# Nanobody design against a Mucilaginibacter nucleotidyltransferase domain-containing protein

Target sequence: MDAIVADNLEEIKLLMQKHGVVKASLFGSAAKDTMTAESDVDFLVNFDSGLSIAEYGDNYFELIYALENLLQREVEIIAEKTLSNPYLIESINNSKVSLL

Starting nanobody, numbered sequentially: QVQLQESGGGLVQAGGSLRLSCAVSGSLDAGFTLDWYRQAPGKQRELVASLGGTRFTRYADSVKGRFTITRDNAKNTVYLQMNSLKPEDTAVYYCHAKQFGFGGRSGEYHYWGQGTQVTVSS

Here is the predicted structure of the unmutated complex.
């Protein structure tokens, strides 16, 4: 786990919980400790299934912008329920680190 | 699949106002950004306004304070209110949607309308 995530882990968890995330994992270069200056921070998340579509959309963007402000780099959030590409699923599963 | 249809373009005098509409049809299984782009003759297509969720708006610097993007969820329609129009705003305006939080190939999750012409006369 890259230091940018590890050093901010408690704030990341609080932001995720505030926005209705019930499960979160880090994946990609930040999870594999292979980050460069140009790397995004990649999260796989599950949102509370009780959120309306409008709440889900607003919480998604609030969370992305809060995490980008916190980490001072681009953040990608993938909702696990939207995954359908088996190669992406396998890649994520091979690198992911549970956060929440 | 998502389909987008723009309307409300036309000819308007400088300093005037126009409201563009984009009707969104199809299945929305995940959230979308809903955006307006424009392309003037001989220029590249540029982002004008973007709406994430219900309230996360972003605007090009050239239109801030003059243009407003809004969404009517009941009508499944996004609007671009354009005030204080300038000849430089003359372009074809495109409605655009992109699914967010999706882990597939990015090119498959963009949807474009056919465009509506806006012409601002001096």
């Amino acid at each position: 786990m890259d230091a940018i995530v590890a050093d901010n882990l408690e704030e990341i968890k609080l932001l995720m919980q505030k926005h209705g995330v019930v499960k979160a994992s880090l994946f990609g270069s930040a999870a594999k400790d292979t980050m460069t200056a140009e790397s995004d921070v990649d999260f796989l998340v599950n949102f509370d299934s009780g959120l309306s579509i409008a709440e889900y959309g607003d919480n998604y963007f609030e969370l992305i912008y809060a995490l980008e402000n916190l980490l001072q780099r681009e953040v990608e959030i993938i909702a696990e329920k939207t995954l359908s590409n088996p190669y992406l699923i396998e890649s994520i599963n091979n690198s992911k680190v549970s956060l929440l | 699949q998502v389909q987008l249809q723009e309307s409300g373009g036309g000819l308007v005098q400088a300093g005037g106002s126009l409201r563009l509409s984009c009707a969104v049809s199809g299945s929305l299984d995940a959230g979308f950004t809903l955006d307006w782009y424009r392309q003037a003759p001989g220029k590249q297509r540029e982002l004008v306004a973007s709406l994430g969720g219900t309230r996360f708006t972003r605007y090009a610097d050239s239109v801030k304070g003059r243009f407003t993007i809004t969404r009517d969820n009941a009508k499944n329609t996004v609007y671009l209110q354009m005030n204080s129009l300038k000849p430089e705003d003359t372009a074809v305006y495109y409605c655009h949607a992109k699914q967010f939080g999706f882990g597939g190939r990015s090119g498959e999750y963009h949807y474009w309308g056919q465009g509506t012409q806006v012409t601002v006369s001096s």

All structures and binding outcomes here are computed predictions, with no laboratory measurement behind them.

## CDR2 and CDR3

Round 1 combined T54D and G101S. In CDR2, the binder's Thr54 had hydrogen-bonded to target Asp58, while in CDR3 the backbone of Gly101 had bonded to target Ala79 and Thr82. Predicted affinity fell. No reliable pose emerged; the new aspartate may have repelled Asp58, or serine may have disturbed the backbone pairing.

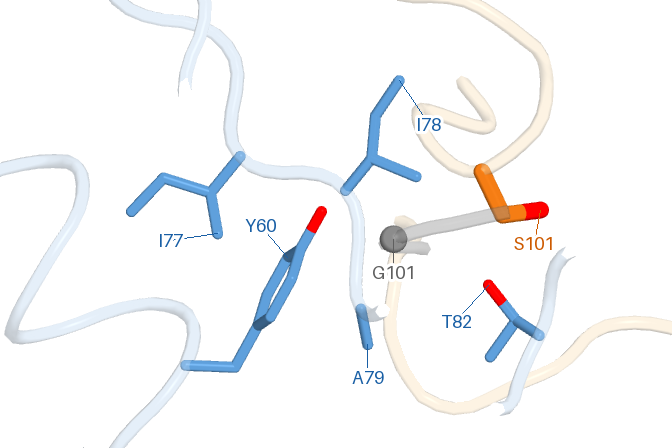
G101S near target Ala79 and Thr82, with the old side chain gray, the new one orange and target residues blue. Dashes in these pictures mark polar contacts in a single prediction; a bond that most other predictions lack is treated as absent in the text.

Round 2 tried G52Y on a CDR2 glycine that grazed target Phe61. The substitution was predicted to be harmful. The complex could not be modelled with confidence, perhaps because the ring lacked room.

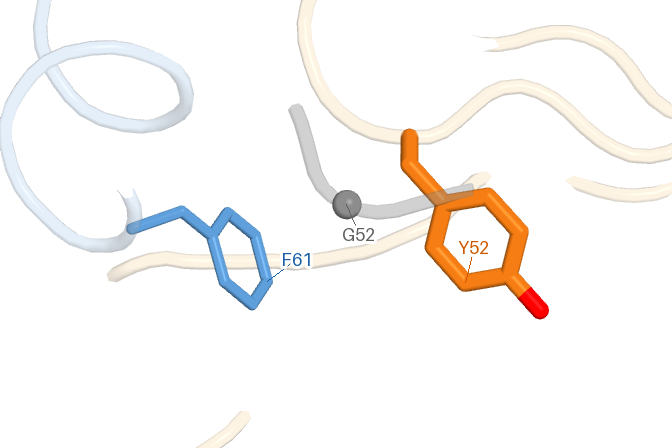
G52Y beside target Phe61.

Round 3 paired F100Y with G101K. The binder's Phe100 had rested on target Tyr56, Gly57, Tyr60 and Phe61, next to the backbone bonds of Gly101. The variant was inferior by the score, and its placement was uncertain. Either a hydroxyl in that aromatic patch or the loss of glycine could have been responsible.

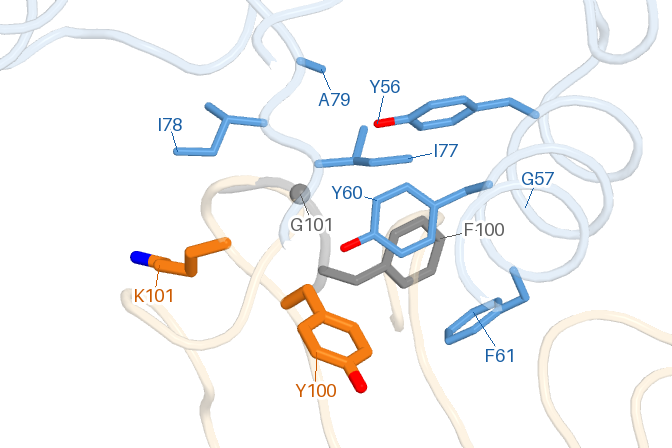
F100Y and G101K near target Tyr56, Tyr60, Phe61 and Ala79.

Round 4 made F32T in CDR1, where the phenylalanine had no lasting target contact, and F102R in CDR3, where the ring lay against target Thr82. Predicted affinity rose, and this became the parent sequence. In a shifted pose, Thr32 brushed target Phe61 and Arg102 brushed target Ser84 and Asn85. The binder's Asp29 gained a hydrogen bond to target Tyr56 and packed against it and Thr82, while Phe100 left target Tyr60 and Phe61, and Gly101 lost its bond to Ala79. The benefit may have come from this rearrangement, and neither substitution could be credited alone.

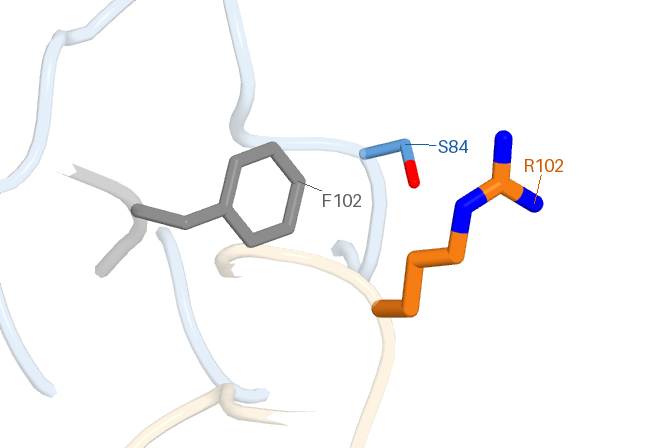
F102R near target Ser84, with the old binder laid onto the new pose.

Round 5 introduced R55E and R102H. The binder's Arg55 had formed salt bridges with target Asp58 and Glu62, whereas Arg102 had only light contacts. Predicted affinity dropped sharply, and no dependable pose remained. Placing a negative charge against two acids was the likeliest cause, though histidine may have contributed.

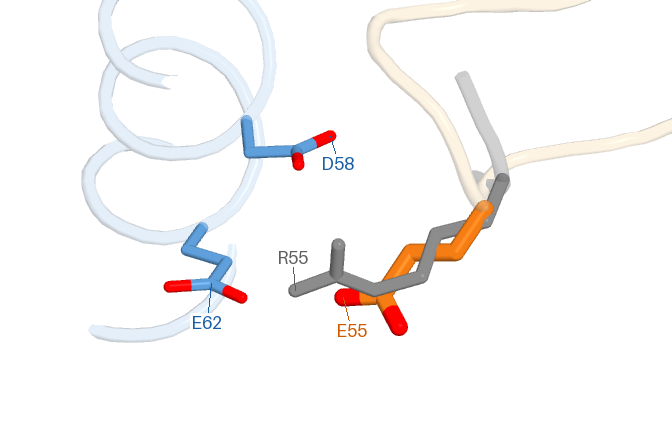
R55E facing target Asp58 and Glu62.

## CDR1 and the target's 53–65 helix

Round 6 tested G31Y, replacing a CDR1 glycine in light contact with target Tyr56, Tyr60 and Phe61. Predicted affinity was lower. The pose moved, leaving Tyr31 just touching target Ile53. The binder's Asp29 lost its hold on Tyr56 and Thr82, and new contacts, including a hydrogen bond from binder Arg58 to target Tyr65, apparently did not compensate.

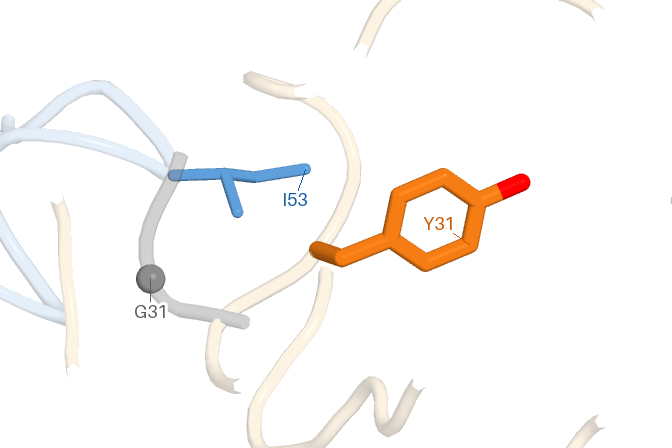
G31Y near target Ile53, with the old binder laid onto the new pose.

Round 7 brought together T54E and R102P, replacing the threonine bonded to target Asp58 and the arginine near target Ser84 and Asn85. The pair was predicted to be very harmful. No convincing pose was found. As in round 1, an acid at binder position 54 may have repelled Asp58, although proline could also have distorted CDR3.

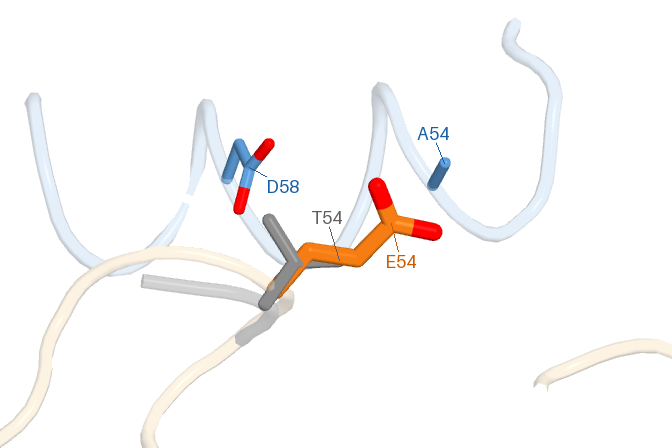
T54E beside target Ala54 and Asp58.

Round 8 made A30F and T32Y in CDR1, where Ala30 had packed against target Tyr56 and Thr32 had skimmed target Phe61. The result was inferior by the score. With no trustworthy pose, crowding by the added rings was only a plausible explanation.

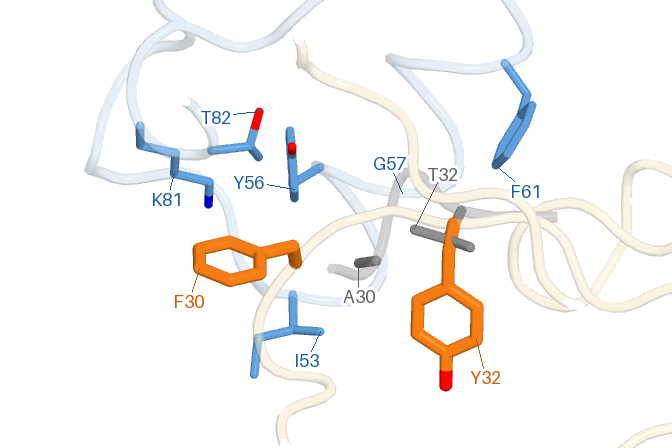
A30F and T32Y near target Tyr56 and Phe61, with the variant laid onto the earlier design's pose.

Round 9 combined G31M and G52A. Both binder glycines had lightly touched target Phe61, with Gly31 also reaching Tyr56 and Tyr60. Predicted affinity fell. The binder had no well-defined placement, so contacts could not show which substitution was responsible.

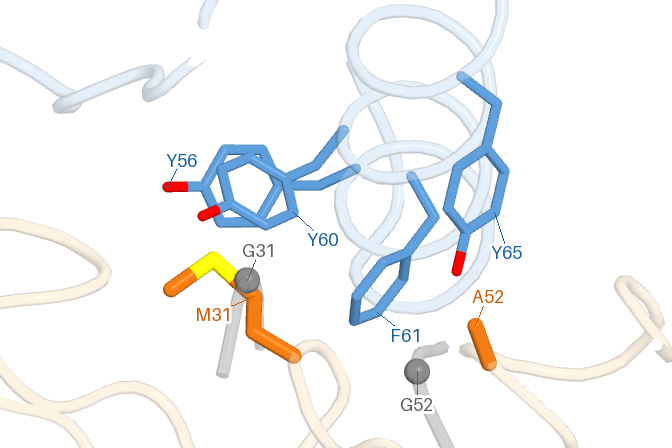
G31M and G52A near target Tyr56, Tyr60, Phe61 and Tyr65.

Round 10 placed G31W at the same lightly engaged CDR1 glycine. This was predicted to be harmful. Trp31 did pack against target Tyr56, Tyr60 and Thr82, but the pose shifted and binder Asp29 lost its contacts with Tyr56 and Thr82. The large ring seemed to displace more than it contributed.

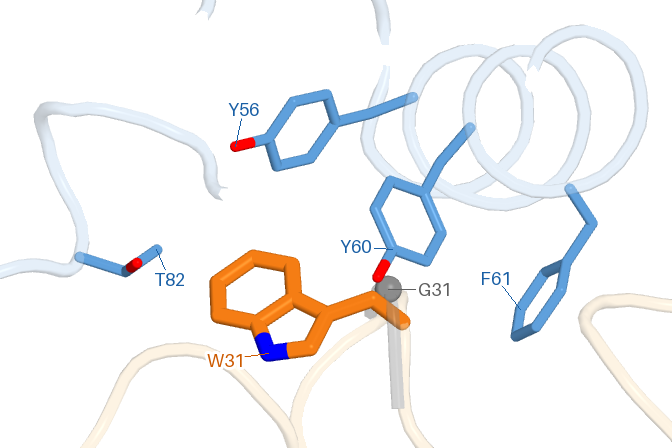
G31W among target Tyr56, Tyr60, Phe61 and Thr82.

Round 11 paired G31P with G52A, again at the two glycines bordering target Phe61. Predicted affinity was much higher, and both were carried into the parent sequence. Pro31 settled against target Tyr56, Gly57, Tyr60 and Phe61, and Ala52 against Phe61. The pose shifted and binder Asp29 again lost its contacts, but Phe100 returned to target Tyr60 and Phe61, and the Gly101 backbone bonded to Tyr60.

Only proline in place of methionine separated this variant from round 9. Its compact, rigid ring probably fitted the aromatic surface while steadying CDR1. Alanine's own share remained unresolved.

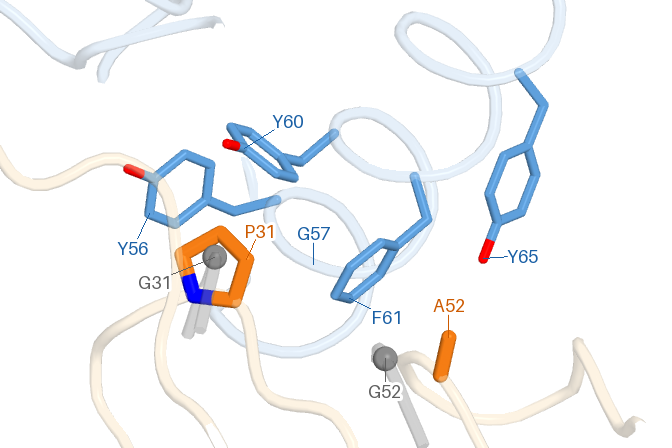
G31P and G52A against target Tyr56, Gly57, Tyr60 and Phe61.

Round 12 tried A52D and F100V, at binder residues that both packed against target Phe61, with Phe100 also on Tyr60. Together they were predicted to be harmless but no help, so the parent sequence stayed. Asp52 kept the Phe61 contact and hydrogen-bonded to target Tyr65, while Val100 retained only Tyr60. The binder's Arg105 gained a salt bridge to target Glu68, but Gly101 lost its bonds to Tyr60 and to Ala79, the latter of which the parent had recovered. Gains and losses appeared to cancel.

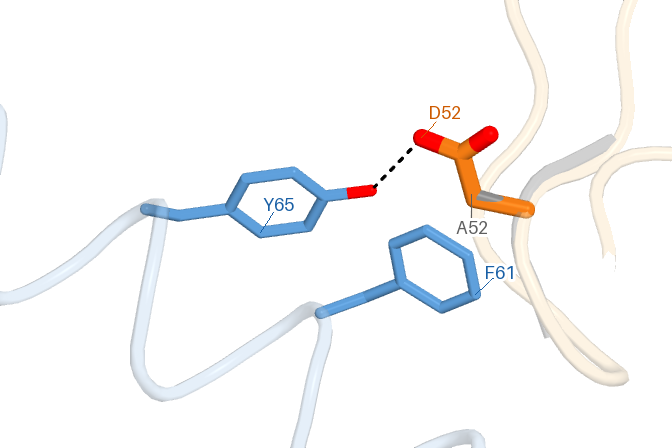
A52D beside target Phe61 and Tyr65.

## The CDR3 tip and the surroundings of Phe61

Round 13 restored two starting residues through A52G and R102F. The binder's Ala52 had been packed against target Phe61, and Arg102 by then against target Thr82. The variant was far inferior by the score. Gly52 only grazed target Asp58 and Phe61, and Phe102 found no stable partner. Pro31 also lost target Gly57, and Gly101 its bonds to Tyr60 and Ala79. The interface seemed to loosen across the loops, though the two effects could not be separated.

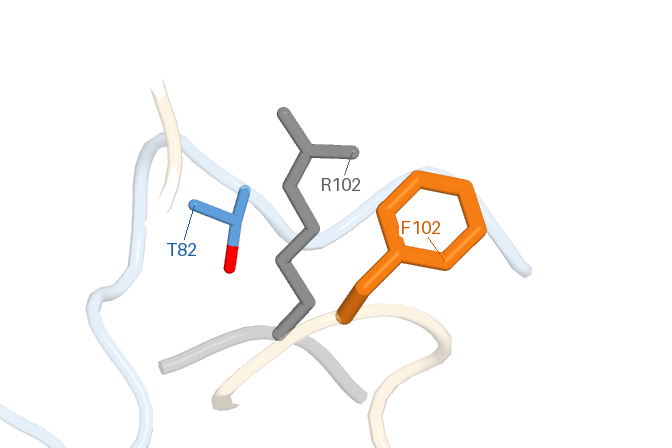
R102F near target Thr82.

Round 14 made G103I at a CDR3 glycine that had marginal contact with target Ile78 and Leu88. It was predicted to be helpful and joined the parent sequence. Ile103 packed against target Phe27, Ile78 and Leu88, probably burying a hydrophobic patch that glycine had left open.

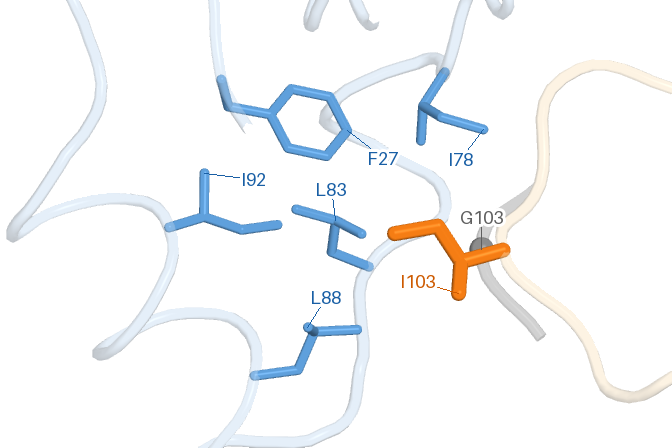
G103I among target Phe27, Ile78 and Leu88.

Round 15 exchanged that isoleucine, seated on target Phe27, Ile78 and Leu88, through I103Y. Predicted affinity was essentially unchanged, and isoleucine was retained. Tyr103 packed only against Leu88; the contacts did not explain why this sufficed.

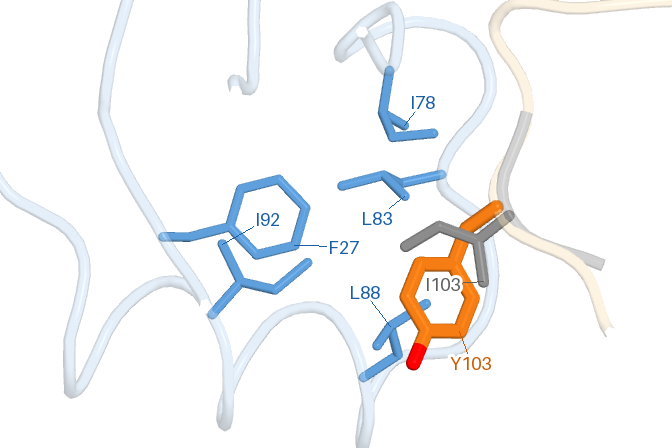
I103Y near target Phe27, Ile78 and Leu88.

Round 16 tested T32Y alone, at the CDR1 threonine that skimmed target Phe61. Predicted affinity fell. Tyr32 touched Phe61 just as lightly, so contacts offered no explanation. The result was consistent with rounds 4 and 8, in which the variant carrying threonine rather than an aromatic residue had also fared better.

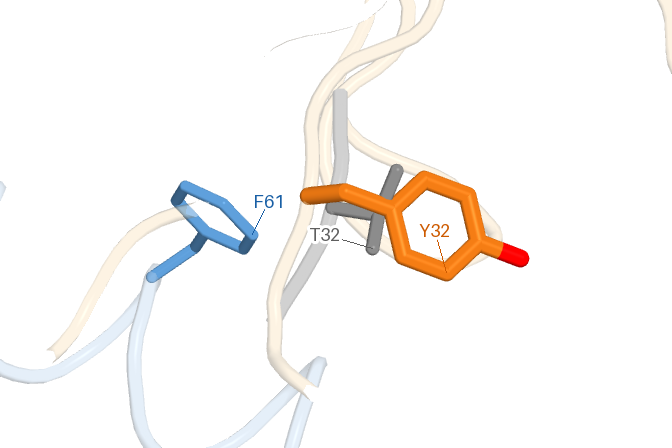
T32Y beside target Phe61.

## The complete interface

The best design came from round 14 and carried G31P, F32T, G52A, F102R and G103I. Its predicted affinity was far higher than that of the starting nanobody, and its interface was modelled with confidence.

Final sequence: QVQLQESGGGLVQAGGSLRLSCAVSGSLDAPTTLDWYRQAPGKQRELVASLAGTRFTRYADSVKGRFTITRDNAKNTVYLQMNSLKPEDTAVYYCHAKQFGRIGRSGEYHYWGQGTQVTVSS

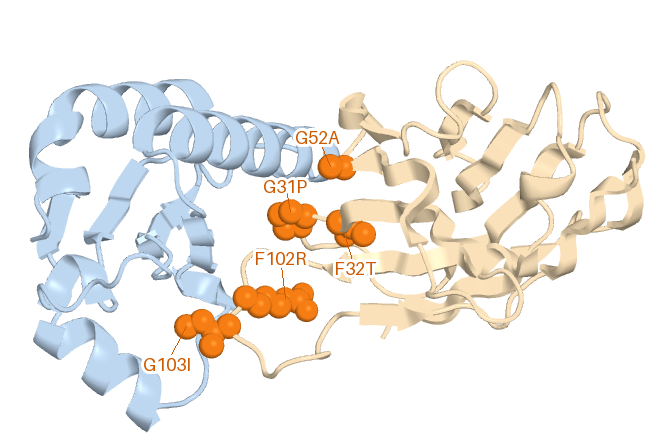
The final complex, with the target pale blue, the binder pale orange and side chains that differ from the start as orange spheres.

The predictions favored close, nonpolar packing on the target's Tyr56, Gly57, Tyr60 and Phe61. Proline at binder position 31 suited this surface, supported by Thr33, Ala52 and Phe100. Bulky residues at binder positions 31, 32 and 52 fared poorly.

Target Asp58 and Glu62 were best met by a hydrogen-bonding threonine at binder position 54 and a positive arginine at 55, with binder Phe56 lying across the helix as far as target Tyr65. The predictions argued against acids at 54 or 55, although these were tested only alongside other substitutions.

In CDR3, the favored arrangement kept Gly101, whose backbone bonded to target Tyr60, Ala79 and Thr82, and Arg102 against Thr82. Variants replacing either residue were inferior by the score, again always with a second change. At binder position 103, the predictions favored a substantial, largely hydrophobic side chain, with isoleucine covering target Phe27, Ile78 and Leu88 and tyrosine doing about as well.